Fitting an antibody to an AlpA family regulator

How do you grip a surface where greasy side chains sit right beside charged ones? That is the problem posed by this site on an AlpA family transcriptional regulator from Lentibacter algarum. Its helices mix alanine, isoleucine and leucine with lysine, arginine and acids, and a binder has to accommodate both kinds.

Here is the target: MSKITYIALDKVLNRVDGSKSTIYAKMGEGLFPSSIKIGDRRVVWIEHEIDAMTRAYLSCPSQEELKAIVKTLETKRLEVEVSDVR

And here is our starting antibody Fv: VH: QVQLQESGPGLVAPSQSLSITCTVSGFSLSSRSVNWVRQPPGKGLEWLGMIRSSGTTTYNSALKSRLSISKDNSKSQVFLKMNSLHTDDTARYYCARLHISFMDYWGQGTTLTVSS VL: DIVLTQSPASLSASVGETVTITCRASGNVLIFLAWYQQKQGKSPQLLVYYAFMLADGVPSRFSGSGSGTQYSLKINSLQPEDFGSYYCQHNLILPWTFGGGTKLEIK

The two are predicted to dock like this:
């Protein structure tokens, strides 16, 4: 039904080829999309955002461009999140 | 599954108003945004605007003064109104569902001819 | 508003050829660019999103590339069903705009 899929950290690490500590450091710097907390137990990422990041890396973006891409992906969540609530 | 269907008057005189209805199925207007796009005969696509699940709207800058988009969630209908029609408004009008900021499902479109 | 300029405006090619269509943006669209295919008499269909990602059911002979202000759609080994019009569209910031289109015709 929905084309929006959530994935856990292990699947994120398989796709972006990094460590947990690297991903969390990048999130803190605005260089990687923030995780989403589901309830009190689960932290997930949006699959299409992770795929967008893997493709963006291929264009050798500057750090400024990466931050802009991440900010844009996160802003679009607010639009999708508002659309999906009801 | 997901479907969108446009219906409109077909032929309208200049200076009159257009009203086109987009009827959707397979998804809820309370959870998805819908776009309007038009295509003049033999020409390219022009984004007209959208209505979000919340009911807020955004319009093409050049047409904003003449456009109004609204919806009825319970009837699964989105409405496009355009005032002060010109012959240049002759086009095929599409509605399309927004998914991840892209238009993944389109209606077949309905043709509007503006002619005296 | 961001203006998208497609080139070429029209293109003739034979089945089996490889073609490339380009889209230049007046401002950086940061990979937030889509490609749509429109066969004659039909509605547009999403082909590529995030500049690179193929929509569901799109053959692998299609590929998108680019970043910043320069983007391309490449079609390897053209098939008869690939003839039609192609449009780029950005969705970085509102309002969204389409490119002028590229008509791909059989030679």
């Amino acid at each position: 039904m929905s084309k929006i899929t959530y994935i856990a950290l292990d699947k994120v690490l398989n796709r972006v080829d990094g460590s947990k500590s690297t991903i969390y450091a990048k999130m803190g710097e605005g260089l990687f999309p923030s995780s989403i907390k589901i309830g009190d137990r689960r932290v997930v990422w949006i699959e299409h955002e992770i795929d967008a990041m893997t493709r963006a890396y291929l264009s050798c973006p500057s750090q400024e461009e990466l931050k802009a891409i991440v900010k844009t992906l996160e802003t679009k969540r607010l639009e999708v999140e508002v659309s999906d609530v009801r | 599954q997901v479907q969108l269907q446009e219906s409109g008057p077909g032929l309208v005189a200049p200076s009159q108003s257009l009203s086109i209805t987009c009827t959707v199925s397979g998804f809820s207007l309370s959870s998805r945004s819908v776009n309007w796009v038009r295509q003049p005969p033999g020409k390219g696509l022009e984004w007209l605007g959208m209505i979000r699940s919340s009911g807020t709207t955004t319009y093409n800058s050049a047409l904003k003064s003449r456009l109004s988009i609204s919806k009825d969630n319970s009837k699964s209908q989105v409405f496009l109104k355009m005032n002060s029609l010109h012959t240049d408004d002759t086009a095929r009008y599409y509605c399309a569902r927004l998914h991840i900021s892209f238009m993944d499902y389109w209606g077949q479109g309905t043709t509007l001819t503006v002619s005296s | 508003d961001i203006v998208l300029t497609q080139s070429p405006a029209s293109l003739s090619a034979s089945v089996g050829e490889t073609v490339t269509i380009t889209c230049r943006a007046s401002g950086n669209v940061l990979i937030f660019l889509a490609w749509y295919q429109q066969k004659q008499g039909k509605s547009p269909q999403l082909l590529v999103y995030y500049a690179f990602m193929l929509a569901d059911g799109v053959p692998s002979r299609f590929s998108g590339s680019g970043s910043g202000t320069q983007y391309s759609l490449k079609i390897n080994s053209l098939q008869p069903e690939d003839f039609g019009s192609y449009y780029c569209q950005h969705n970085l910031i509102l309002p969204w705009t389409f490119g002028g289109g590229t008509k791909l015709e059989i030679k």

Everything you will hear, structures and outcomes alike, is computed, with no experimental check. Numbering runs sequentially along each chain. Residues called heavy or light are the antibody's, and each step is compared with the baseline, the best design so far.

We begin with light p.Phe32Gln and p.Leu92Ile, which come out far behind in the prediction. In the baseline, light Phe32 lies against target Ile69, Thr72, Leu73 and Lys76, and light Leu92 touches Thr72. The variant has no reliable pose. Trading a broad hydrophobic ring for a polar amide is a plausible cause, but the two mutations cannot be separated.

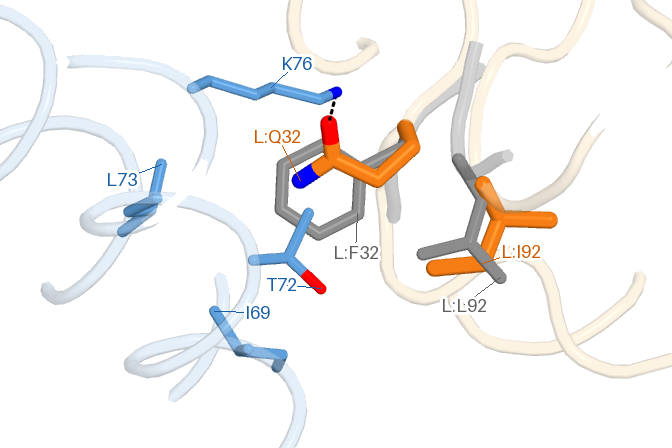
Light p.Phe32Gln and p.Leu92Ile beside target Ile69, Thr72, Leu73 and Lys76, with old side chains gray, new ones orange and target residues blue. In every panel, a dashed line is a polar contact in that particular model; some don't hold up in repeat predictions, and the text doesn't count them.

Next, light p.Tyr50Asp is predicted to impair binding. The tyrosine hydrogen-bonds to target His48 and rests against it, Ala52 and Leu73. With aspartate, the model cannot place the antibody confidently. Presumably a short, charged side chain is a poor cover for this largely nonpolar patch.

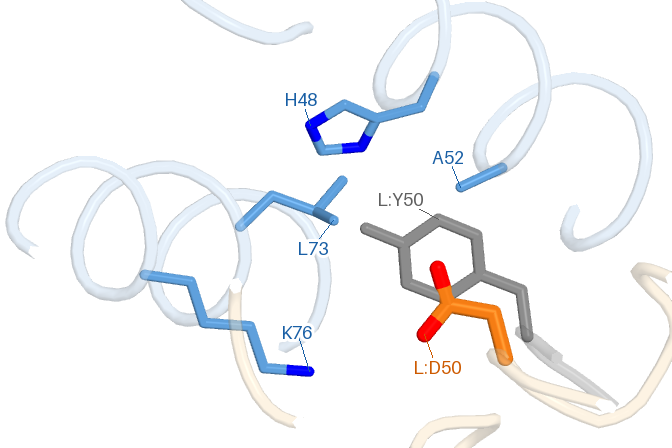
Light p.Tyr50Asp with target His48, Ala52, Leu73 and Lys76.

Heavy p.Ser31Arg with light p.Asp56Tyr leaves predicted binding about the same. The serine grazes target Ser83, whereas the arginine reaches Glu81; light position 56 has no lasting contact either way. An added contact need not pay, and we keep the baseline.

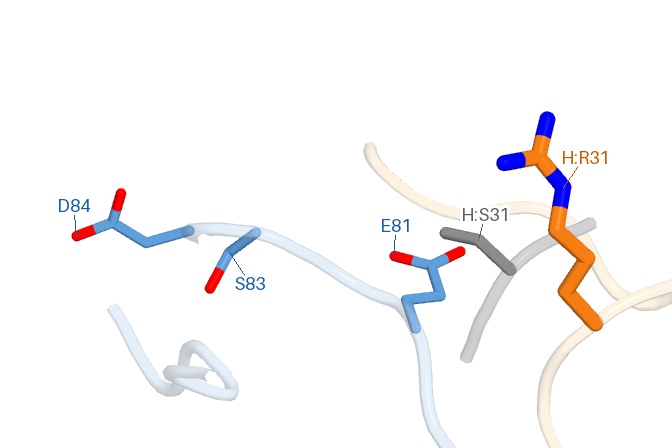
Heavy p.Ser31Arg near target Glu81, Ser83 and Asp84.

Light p.Trp96Phe comes out level in the prediction. Neither ring holds on to the target, which probably explains the indifference. Light Leu30 picks up target Ile69, but the mutation is not kept.

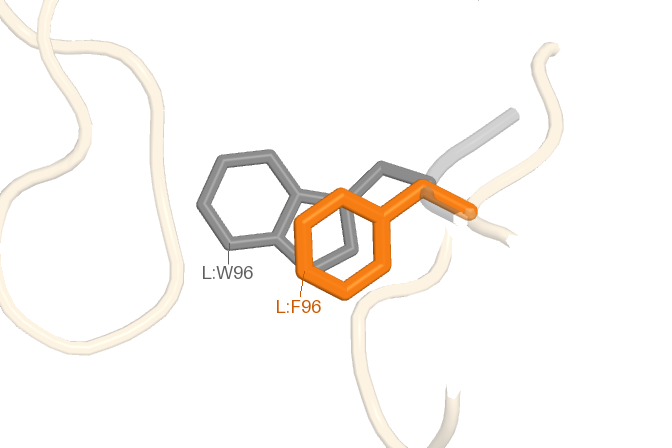
Light p.Trp96Phe, with no target residue near enough to draw.

With heavy p.Ser53Arg and light p.Tyr50Lys, the antibody is far less likely to bind, by the model. The serine only brushes target Val82, while the tyrosine covers His48, Ala52 and Leu73, and now no dependable pose emerges. Both charges tried at light 50 fare poorly, suggesting that the ring matters, though the arginine may contribute here.

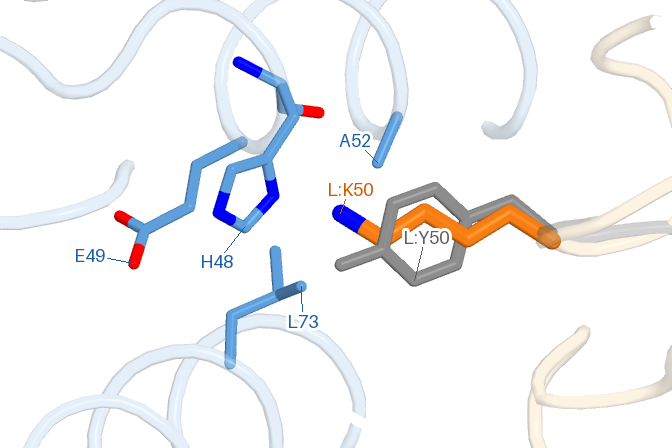
Light p.Tyr50Lys, laid onto the earlier design's pose, with target His48, Glu49, Ala52 and Leu73.

Heavy p.Ile100Pro plus light p.Leu30Ile is expected to reduce affinity sharply. Heavy Ile100 sits against target His48, and light Leu30 against Glu65 and Ala68; the variant's placement is uncertain. Proline constrains the backbone and isoleucine branches closer to it than leucine does, so either could disturb a contact loop.

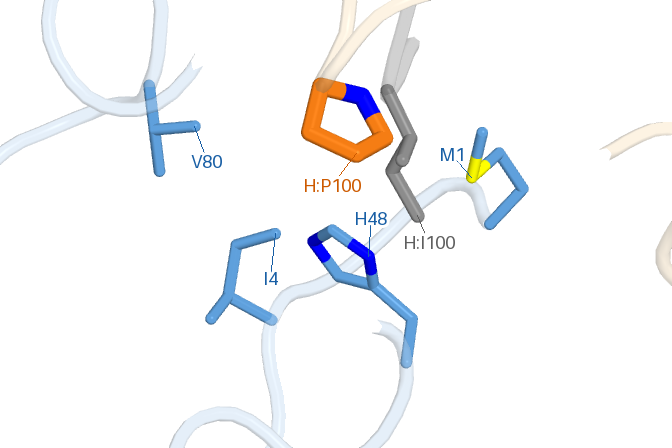
Heavy p.Ile100Pro with target Met1, Ile4, His48 and Val80.

At the same positions, heavy p.Ile100Asn and light p.Leu30Pro fall far behind in the prediction. The same baseline contacts are at stake, and again no trustworthy pose appears. The original aliphatic shapes may suit these spots, but neither position is tested alone.

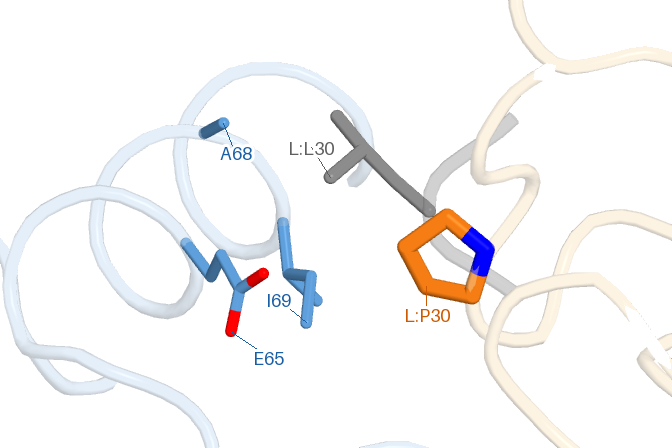
Light p.Leu30Pro with target Glu65, Ala68 and Ile69.

Now take heavy p.Tyr105Trp and light p.Phe32Leu, which are predicted to impair binding. Heavy Tyr105 has no regular target partner, while light Phe32 has four, and the variant cannot be positioned with confidence. Leucine is hydrophobic too, so if light 32 is responsible, greasiness alone may not replace a broad, flat ring.

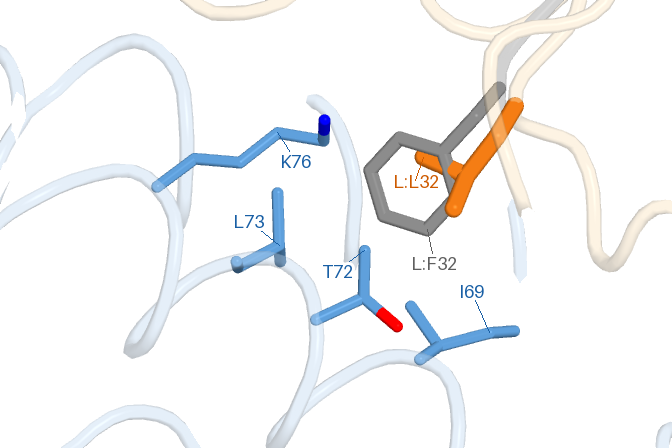
Light p.Phe32Leu with target Ile69, Thr72, Leu73 and Lys76.

Heavy p.Ser54Phe is expected to leave affinity essentially unchanged. The serine skims target Val82, and the phenylalanine finds no stable partner. Extra hydrophobic surface seems of little use with nothing to lie against, so the baseline stays.

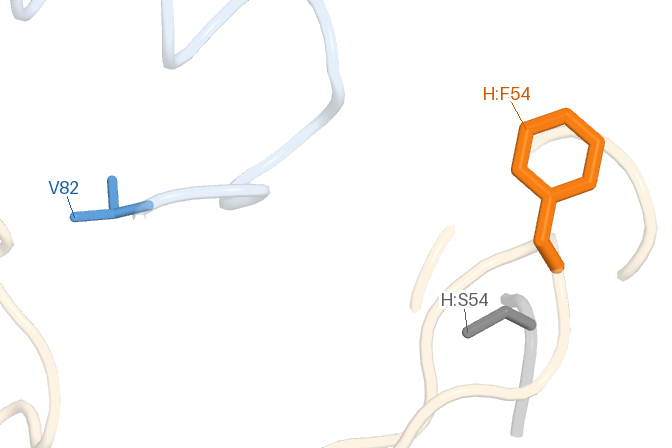
Heavy p.Ser54Phe near target Val82.

Light p.Phe32His and p.Asn91Ser make binding much less likely, by the model. In the baseline both positions engage target Lys76, light Asn91 through a backbone hydrogen bond. The variant gives no reliable pose. Histidine keeps a ring, but a smaller, more polar one, perhaps ill suited to target Ile69 and Leu73; the serine may share the blame.

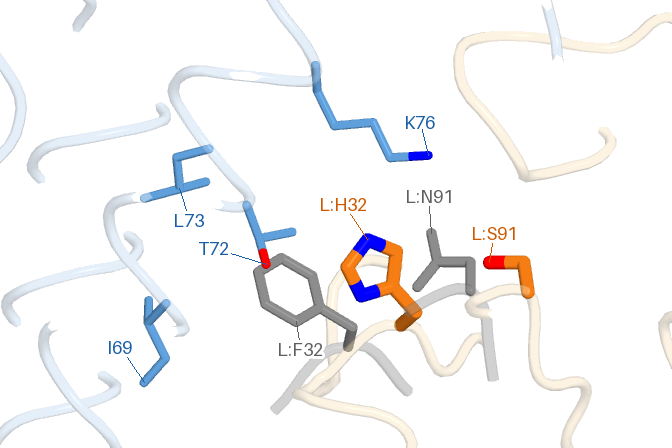
Light p.Phe32His and p.Asn91Ser with target Ile69, Thr72, Leu73 and Lys76.

Light p.Leu30Val with p.Ile31Phe is predicted to impair binding severely. The leucine reaches target Glu65 and Ala68, and the isoleucine lightly touches Ala52, Ala56 and Ile69. Afterwards the pose is uncertain. Shortening one side chain while enlarging its neighbor may spoil the fit against the helices.

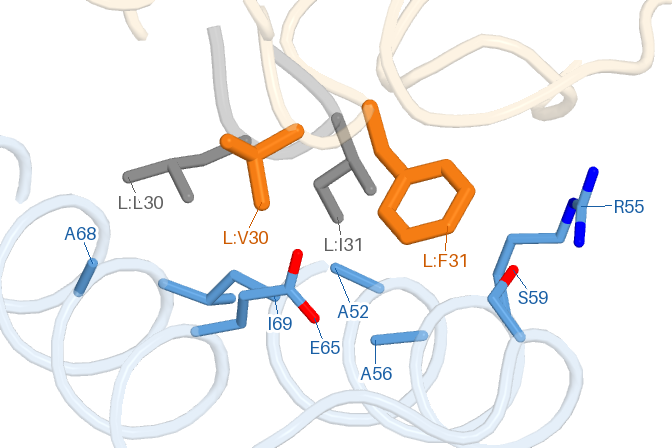
Light p.Leu30Val and p.Ile31Phe with target Ala52, Ala56, Glu65, Ala68 and Ile69.

Heavy p.Tyr105Arg and light p.Asn91Gly come out behind in the prediction. The tyrosine makes no steady contact, the asparagine has its backbone bond to target Lys76, and the variant lacks a convincing pose. Any residue has a backbone, but asparagine may help hold this one in position. The heavy mutation could also be responsible.

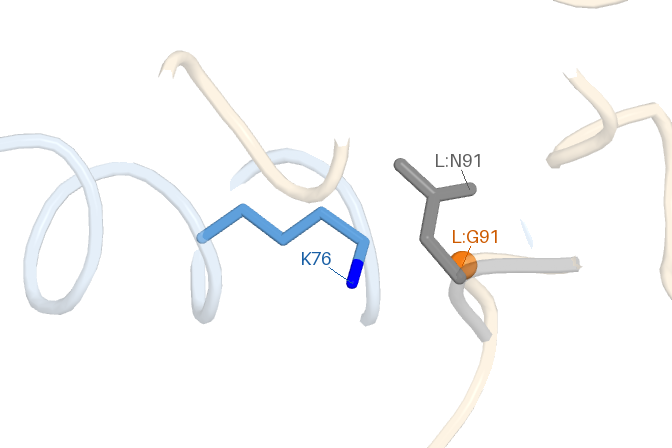
Light p.Asn91Gly with target Lys76.

Heavy p.His99Phe with light p.Ile93Glu is expected to enhance affinity. The histidine in the third heavy loop meets target Lys3 and Ile4; phenylalanine extends that to Met1 and Ser2, and heavy Ile100 gains Lys76. Light 93 has no steady contact before or after. A less polar ring plausibly covers the target's amino terminus better, although the pair is not separated. Both mutations enter the baseline.

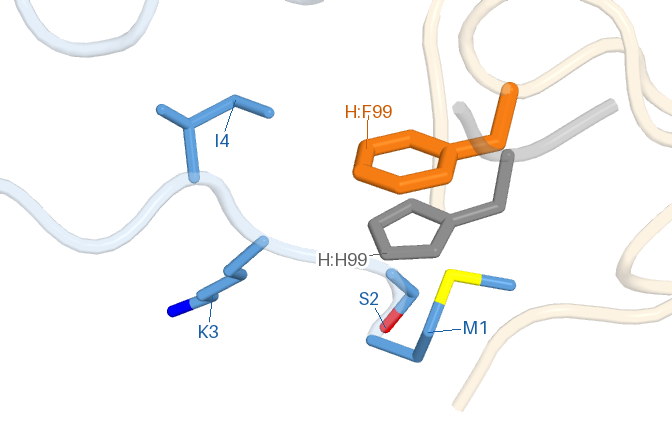
Heavy p.His99Phe with target Met1, Ser2, Lys3 and Ile4.

On that baseline, heavy p.Arg52Tyr and light p.Asn28Leu are less likely to bind, by the model. The arginine's salt bridge to target Glu79 becomes simple packing, the asparagine's hydrogen bond to Glu65 disappears, and heavy Ile100 loses Lys76. Heavy Asp104 gains a hydrogen bond to target Ser2, while light Leu30 and Ile31 gain Ile69 and Ala56, respectively. Apparently these do not repay the losses, which include polar partners for two acids.

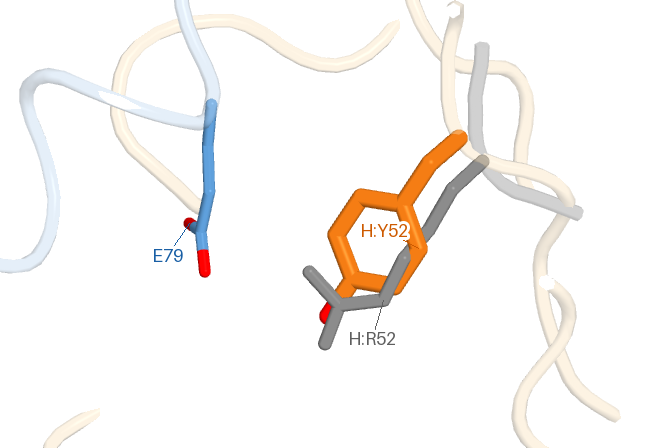
Heavy p.Arg52Tyr with target Glu79.

Light p.Met53Leu is predicted to improve binding. In the current baseline, the methionine in the second light loop touches target Asp51; leucine touches both Asp51 and His48. Light Leu30 gains target Ile69, and light Ile31 gains Ala56 and Ile69. Meanwhile heavy Phe99 loses Lys3, and light Tyr50 loses its hydrogen bond to His48. The compact, branched leucine may let the light chain settle more snugly, and we carry it forward.

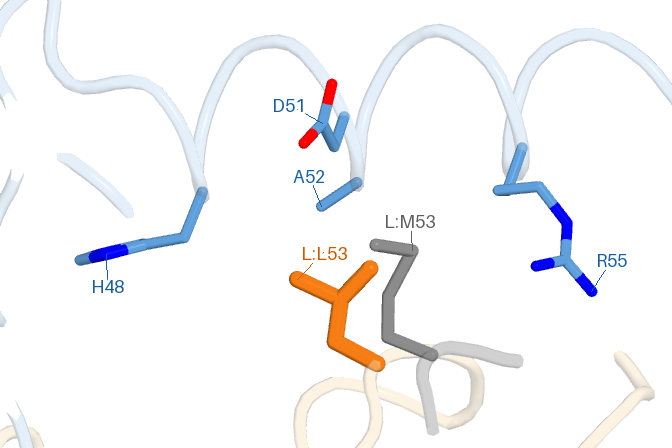
Light p.Met53Leu with target His48, Asp51, Ala52 and Arg55.

Heavy p.Leu98Asp with light p.Ala55Val comes out ahead in the prediction. The leucine lies against target Glu79, whereas the aspartate has no steady contact, and neither residue at light 55 has one. The contacts do not explain this gain. Both mutations are kept.

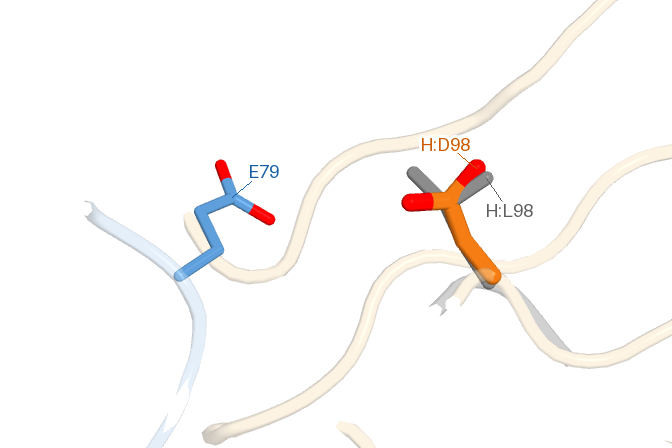
Heavy p.Leu98Asp near target Glu79.

That gives us the best design, with heavy p.Leu98Asp and p.His99Phe and light p.Met53Leu, p.Ala55Val and p.Ile93Glu. It comes out far ahead of the start in the prediction, with a confidently modelled interface.

Here is its sequence: VH: QVQLQESGPGLVAPSQSLSITCTVSGFSLSSRSVNWVRQPPGKGLEWLGMIRSSGTTTYNSALKSRLSISKDNSKSQVFLKMNSLHTDDTARYYCARDFISFMDYWGQGTTLTVSS VL: DIVLTQSPASLSASVGETVTITCRASGNVLIFLAWYQQKQGKSPQLLVYYAFLLVDGVPSRFSGSGSGTQYSLKINSLQPEDFGSYYCQHNLELPWTFGGGTKLEIK

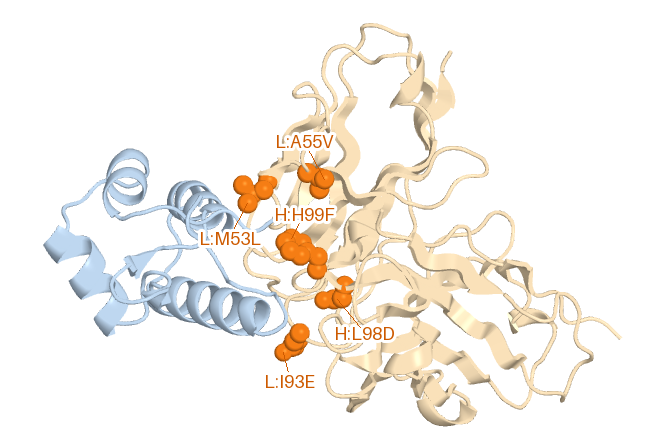
The final complex, with the target pale blue, the binder pale orange and side chains that differ from the start as orange spheres.

So what does this target want? The predictions favor aromatic rings on its helices: light Phe32 over target Ile69, Thr72, Leu73 and Lys76, and light Tyr50 over His48, Ala52, Leu73 and Lys76. Around them they favor aliphatic side chains at light 30, 31 and 92 and heavy 100, with leucine at light 53 as the one gain traced to a single mutation. Heavy Phe99 supplies another ring, against target Ser2, Ile4 and Val80.

The favored design also keeps polar partners: light Asn28 for target Glu65, and heavy Ser101 and the light Asn91 backbone for Lys76. The predictions argue against charge at light 50 and, less firmly because those mutations came in pairs, against replacing light Phe32, reshaping light 30, 31 and 91 or heavy 100, and stripping the polar partners from the target's glutamates. Added bulk at the fringe brings no predicted reward.